# Fitting a helical minibinder to the strands of L-ectoine synthase

An exposed patch of β-strands is a difficult surface to grip. At this site on L-ectoine synthase, glycines and small polar residues lay among scattered hydrophobic and charged side chains, so a binder had to bury nonpolar surface without stranding polar groups away from water.

Target sequence: MIVRNFNDAKQTDRRVSADGWESVRLLLADDGMGFSFHITTIQAGASLTFEYKHHFESVYCISGTGSIEDLATGEVHKIEPGTMYALDKHDRHILSGGTELVLACCFNPPVTGQEVHRADGSYAPADEAA

Starting 90-residue minibinder: GLVERMIREAQELAAYVLREFPFSEGEMPAQKQNFKLLEEILRQMLKAEREMKKSGSRRRLASLRSDFEFWQGMAEATFAAIEKLTAANA

Modelled complex:
Amino acid sequence: MIVRNFNDAKQTDRRVSADGWESVRLLLADDGMGFSFHITTIQAGASLTFEYKHHFESVYCISGTGSIEDLATGEVHKIEPGTMYALDKHDRHILSGGTELVLACCFNPPVTGQEVHRADGSYAPADEAA
Amino acid sequence: GLVERMIREAQELAAYVLREFPFSEGEMPAQKQNFKLLEEILRQMLKAEREMKKSGSRRRLASLRSDFEFWQGMAEATFAAIEKLTAANA
Repeated sequence: MIVRNFNDAKQTDRRVSADGWESVRLLLADDGMGFSFHITTIQAGASLTFEYKHHFESVYCISGTGSIEDLATGEVHKIEPGTMYALDKHDRHILSGGTELVLACCFNPPVTGQEVHRADGSYAPADEAA
Repeated sequence: GLVERMIREAQELAAYVLREFPFSEGEMPAQKQNFKLLEEILRQMLKAEREMKKSGSRRRLASLRSDFEFWQGMAEATFAAIEKLTAANA
């Protein structure tokens, strides 16, 4: 059984941040679950382009409001508490905070915590990370 | 109508702000994306406004009003982000 507290994890290297967002990694590849689990906070007014070429991601909105744009179709979807979205085709997207967004995120295959964001907004796979 | 005017004003503001303010290399793409998002949000508001003019259903009208207000809140947040970055470079 694995138990981790968000506020404790946020005080460690499980927290990563960039301009407009932070992610607190509660499960990583070494935990052996077959997925990683993160709490991601998007700042109000932030607009961020992401593409996870090597992971599927499922996201549940815990709090706040925002939007996600599917860059393949141009369709824009509301995000509000209870909204779920899944990037089942490694979809390139723009994620935007209206208010501060707090999101529960599940990546499969899992991230290791050693990944570096590439300029295109992706994570490199763990075996390719520099 | 009003939302159509807001879209035109947002486009004019984008042209002015992106030309006249000395955004850094990292800031310029962020500000361009902010203006793109603002216009997309305003078009969602326009869509809701147009659908409200067609609807006779009380439940449909309430749903469309809620959509309009959601996107209006998004527009306000996006505009605040634009203003903050512009002010930092004024």

All structures and outcomes here came from computational predictions of the interface, not from measurements.

The starting binder presented two helices. From helix 2, Q33 hydrogen-bonded to target S47 and T49, K36 formed a salt bridge with target E69, and E40 lay near that same glutamate. From helix 3, D67 paired with target K78, while F70, W71, M74, A77 and A81 lay against the target. Each variant was compared with the template, meaning the best design up to that point.

## E to W at position 40, Q to F at position 44, F to G at position 70

The predicted effect of these three substitutions was strongly negative. In the template, E40 sat near target E69, Q44 grazed target V76, and F70 rested on target T65 and K78. The variant could not be placed reliably. Either added bulk on helix 2 or the missing ring on helix 3 could have been responsible.

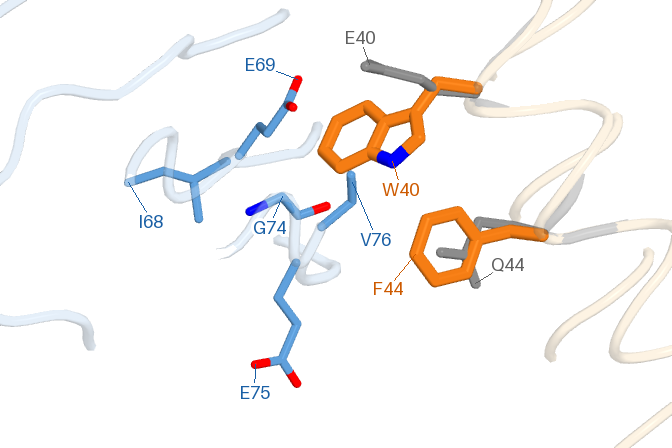
E to W at position 40 and Q to F at position 44, overlaid on the template's pose near target E69 and V76, with old side chains gray, new ones orange and target residues blue. Throughout, dashed lines are the polar contacts of just the one model drawn; the discussion ignores those that don't recur across predictions.

## F to Q at position 70

Glutamine at this position was expected to hurt severely. The phenylalanine had covered target T65 and K78, and no dependable binding mode remained without it. A flexible amide was probably a poor replacement for a ring lying against the nonpolar parts of threonine and lysine.

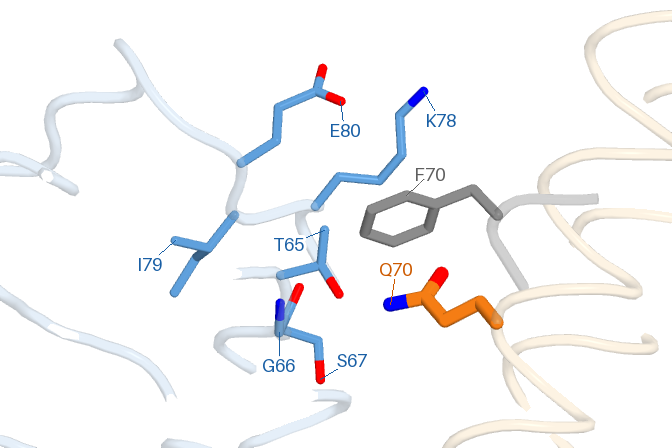
F to Q at position 70, overlaid on the template's pose near target T65 and K78.

## E to V at position 40

The valine variant outperformed the template in silico. Glutamate had held a negative charge near target E69, whereas valine packed against target V76, and binder W71 gained contact with target H77. Trading repulsion for hydrophobic contact was the likely benefit. This variant became the template.

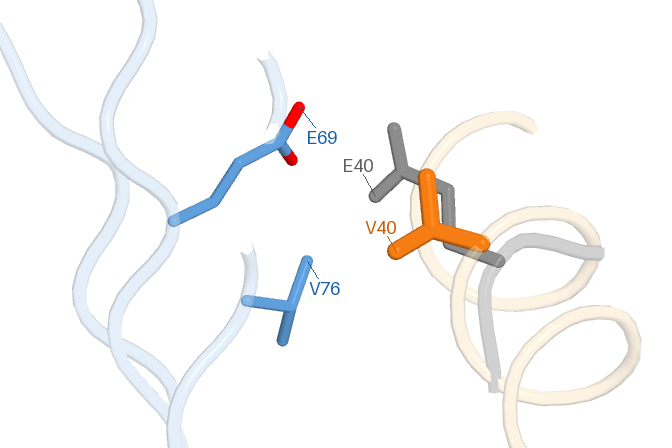
E to V at position 40, beside target E69 and V76.

## F to I at position 70

Isoleucine was predicted to be very harmful. With the ring gone from target T65 and K78, the binder's placement became uncertain. Hydrophobicity alone apparently did not suffice at this point on helix 3.

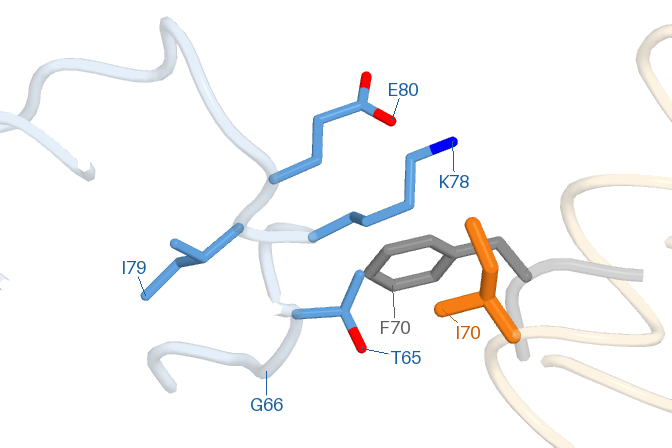
F to I at position 70, near target T65, K78 and E80.

## M to L at position 74

This helix 3 substitution was predicted to destabilize the complex. Methionine had lain over target G66 and G98, and leucine gave no trustworthy arrangement. Glycines leave the backbone exposed, and an unbranched chain may have followed that surface more easily than a branched one.

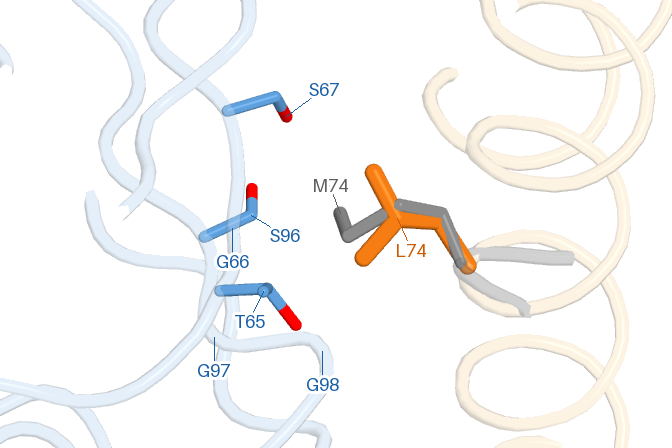
M to L at position 74, near target G66, S96 and G98.

## F to L at position 70

With leucine here, the binder greatly underperformed in silico. The template's contact with target T65 and K78 gave way to an unresolved interface. Leucine branches farther from the backbone than isoleucine, so the branch point seemed not to be the main difficulty.

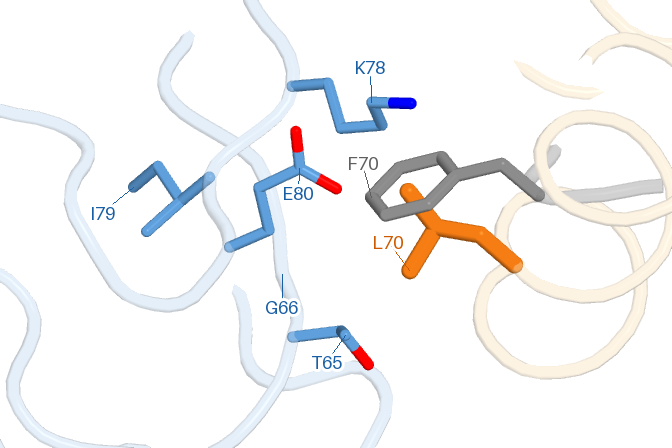
F to L at position 70, with target T65, G66 and K78.

## F to V at position 70

The predicted effect of valine was also sharply negative. No convincing docked structure emerged, plausibly because so short a side chain could not span target T65 and K78 as phenylalanine had.

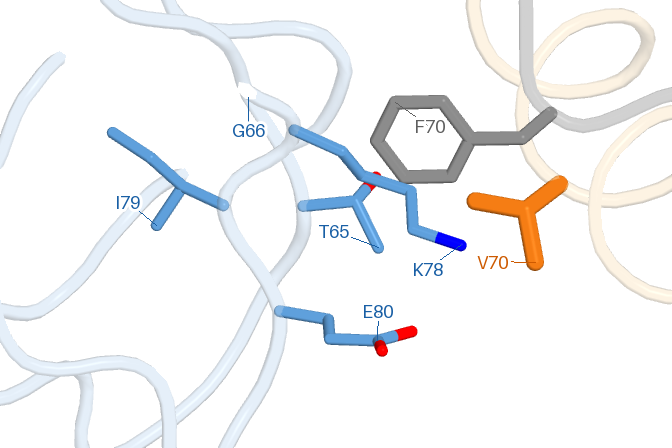
F to V at position 70, near target T65, K78 and I79.

## L to S at position 37, F to H at position 70, M to T at position 74

Together, these substitutions were expected to hurt badly. L37 on helix 2 had brushed target S47, S67 and S96, while F70 covered target T65 and K78 and M74 covered target G66 and G98. All three became smaller and more polar, and the binder had no settled position. Lost nonpolar packing was a reasonable explanation, although the individual effects could not be separated.

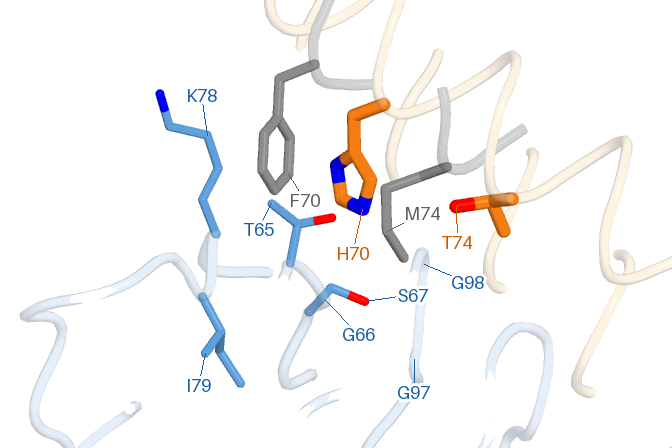
F to H at position 70 and M to T at position 74, overlaid on the template's pose near target T65, G66, K78 and G98.

## G to K at position 26, N to F at position 34, L to I at position 85

This combination was predicted to be highly destabilizing. Neither G26 on helix 2 nor L85 on helix 3 had touched the target consistently, and binder N34 only skimmed target G45 and S47. The variant could not be positioned with confidence, which those sparse contacts did not explain.

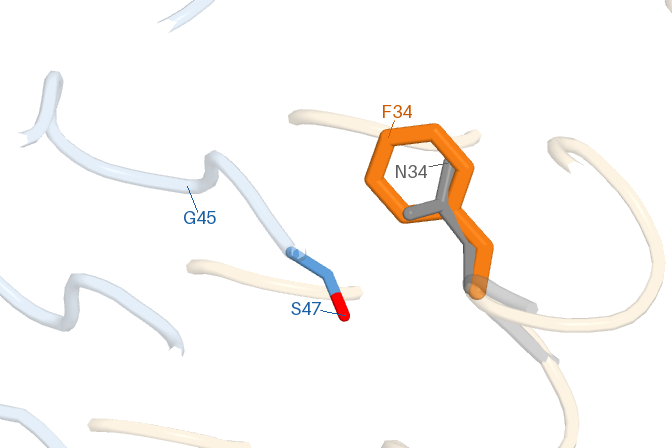
N to F at position 34, overlaid on the template's pose beside target G45 and S47.

## L to Y at position 37

Tyrosine underperformed leucine by a wide margin in silico. Leucine had sat just within reach of target S47, S67 and S96, and its replacement left no reliable model of the complex. A long, rigid side chain may have crowded the space between helix 2 and the strands.

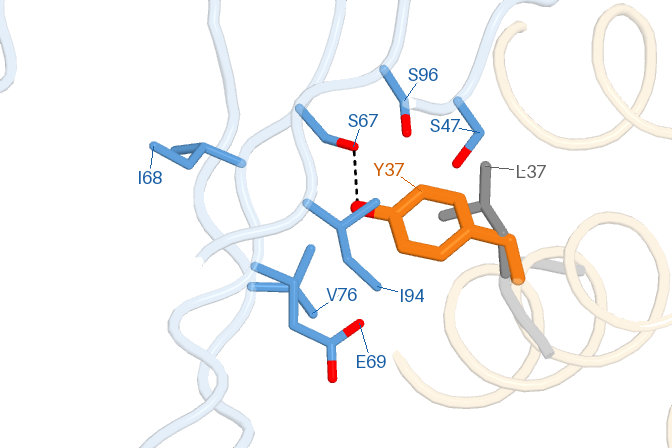
L to Y at position 37, among target S47, S67, I94 and S96.

## M to V at position 74

Valine at this position was predicted to be harmful. It kept methionine's contact with target G66 but lost that with target G98, probably for lack of reach. New packing between binder D67 and target K78 did not compensate, and the template kept its methionine.

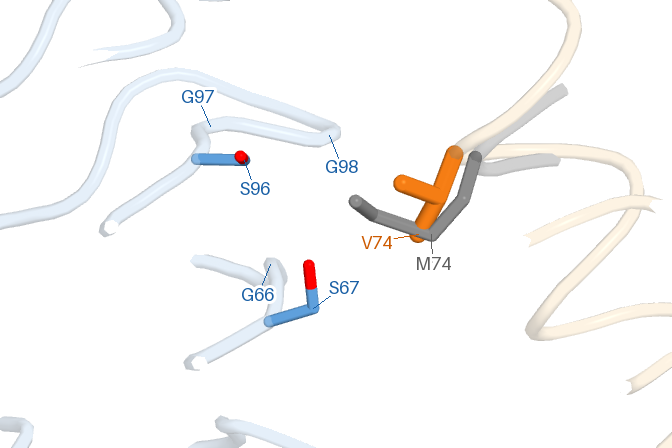
M to V at position 74, near target G66, G97 and G98.

## I to F at position 41

Phenylalanine here was predicted to stabilize the complex greatly. Isoleucine on helix 2 had made no persistent contact, but the ring reached target S67. Binder L37 also settled against target I94, and binder M74 against target S96, suggesting that filling a gap improved the neighboring fit. This variant, carrying V40 and F41, became the template.

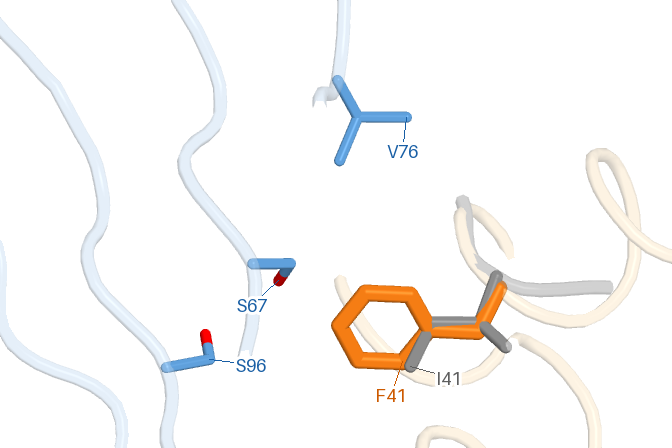
I to F at position 41, near target S67, V76 and S96.

## N to H at position 34, D to N at position 67, F to W at position 70

The predicted effect of this set was strongly negative. Histidine, like the asparagine before it, only grazed the target. At position 67, the salt bridge to target K78 became a hydrogen bond. Tryptophan preserved the packing on target T65 and K78 and added a hydrogen bond to target E80. Elsewhere, binder Q33 gained packing against target S47, while binder M74 lost contact with target S67. The missing charge pair or the larger ring might have been costly, but neither was tested alone.

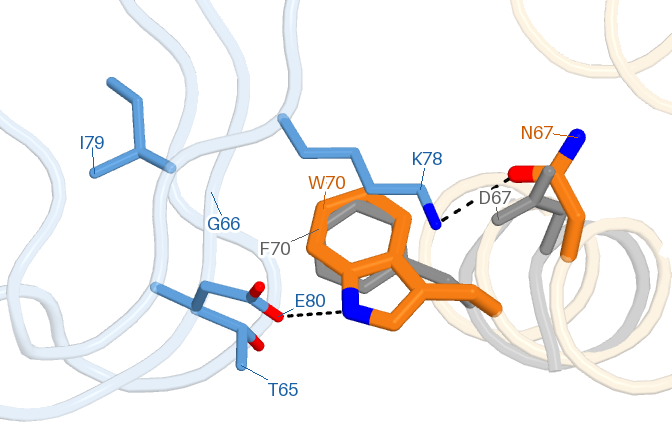
F to W at position 70 and D to N at position 67, near target T65, K78 and E80.

## V to T at position 40

Threonine was predicted to be harmless, though it offered no clear gain. It rested on target V76 as valine had, presumably because the two have nearly the same shape. The template retained valine.

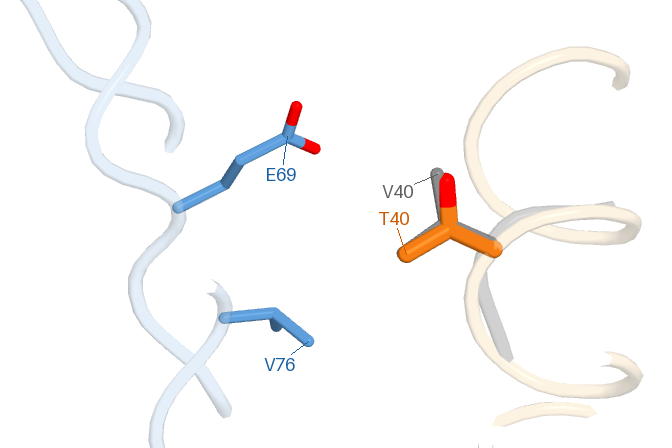
V to T at position 40, beside target E69 and V76.

## V to N at position 40

Asparagine at the same position was expected to hurt. It gave up the packing against target V76 and only brushed target E69, and binder Q44 also lost its contact with target V76. Since threonine had been tolerated, the problem seemed to be the loss of a compact, methyl-bearing shape more than polarity itself.

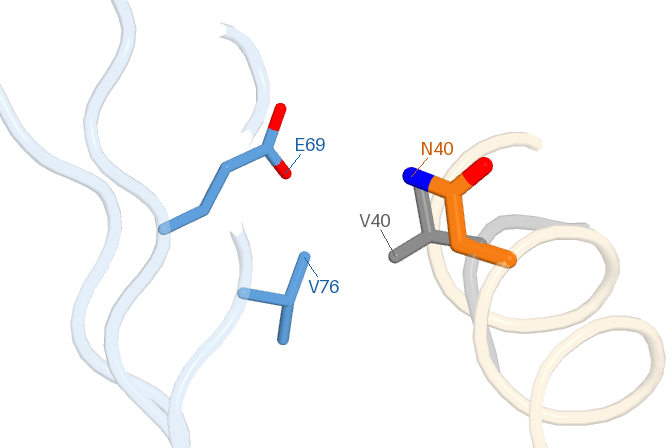
V to N at position 40, with target E69 and V76.

## K to Y at position 36, L to M at position 37, A to S at position 81

These substitutions were jointly predicted to be helpful. Tyrosine replaced lysine's salt bridge to target E69 with a hydrogen bond and lay against target E69 and I94. Methionine maintained leucine's contact with target I94. On helix 3, serine hydrogen-bonded to the backbone of target G45, where alanine had simply packed. The gains apparently outweighed the loss of binder Q33's hydrogen bond to the target S47 side chain and of binder Q44's contact with target V76. No single substitution could be credited, and all three were kept.

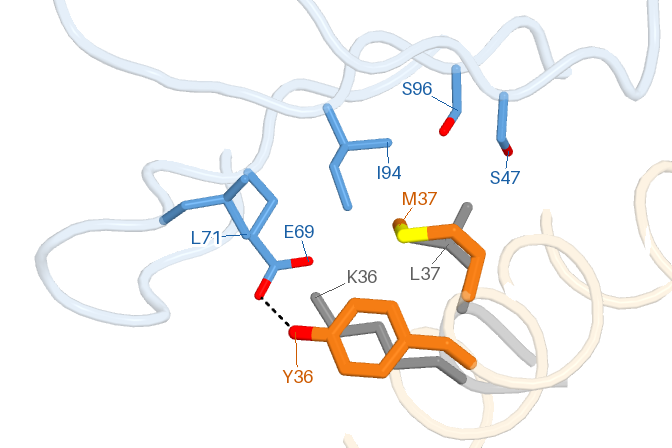
K to Y at position 36 and L to M at position 37, near target E69, L71 and I94.

## The resulting design

The best design combined Y36, M37, V40, F41 and S81. It far outperformed the starting binder in silico, and its interface was predicted with confidence.

Final sequence: GLVERMIREAQELAAYVLREFPFSEGEMPAQKQNFYMLEVFLRQMLKAEREMKKSGSRRRLASLRSDFEFWQGMAEATFASIEKLTAANA

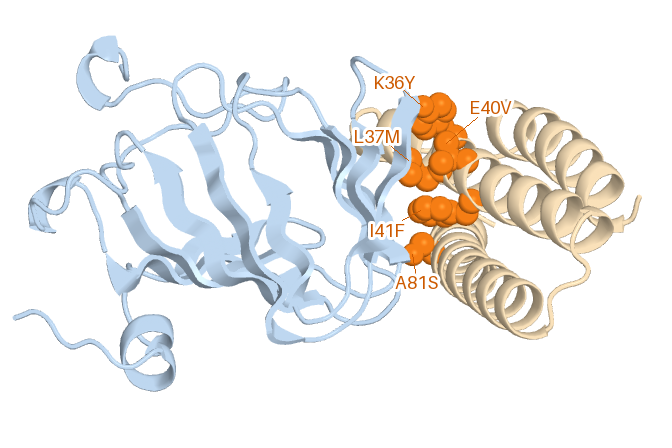
The whole final complex, with the target pale blue, the binder pale orange and side chains that differ from the start as orange spheres.

## What this target wanted from a binder

On helix 3, the predictions favored phenylalanine at position 70 against target T65 and K78, and flexible methionine at position 74 across target G66, S96, G97 and G98. Binder W71 and A77 supplied further packing but were never varied. An acidic residue at position 67 paired with target K78, and a small hydrogen-bonding residue at position 81 met the backbone of target G45, although both positions were changed only in combinations.

On helix 2, the predictions favored compact valine or threonine at position 40 against target V76, and phenylalanine at position 41 reaching target S67. Binder Q33, Y36 and M37 gathered around target I94, with the first two also providing hydrogen bonds.

The predictions argued against a negative charge or an asparagine at position 40, tyrosine at position 37, branched side chains at position 74, and aliphatic or polar replacements for the ring at position 70.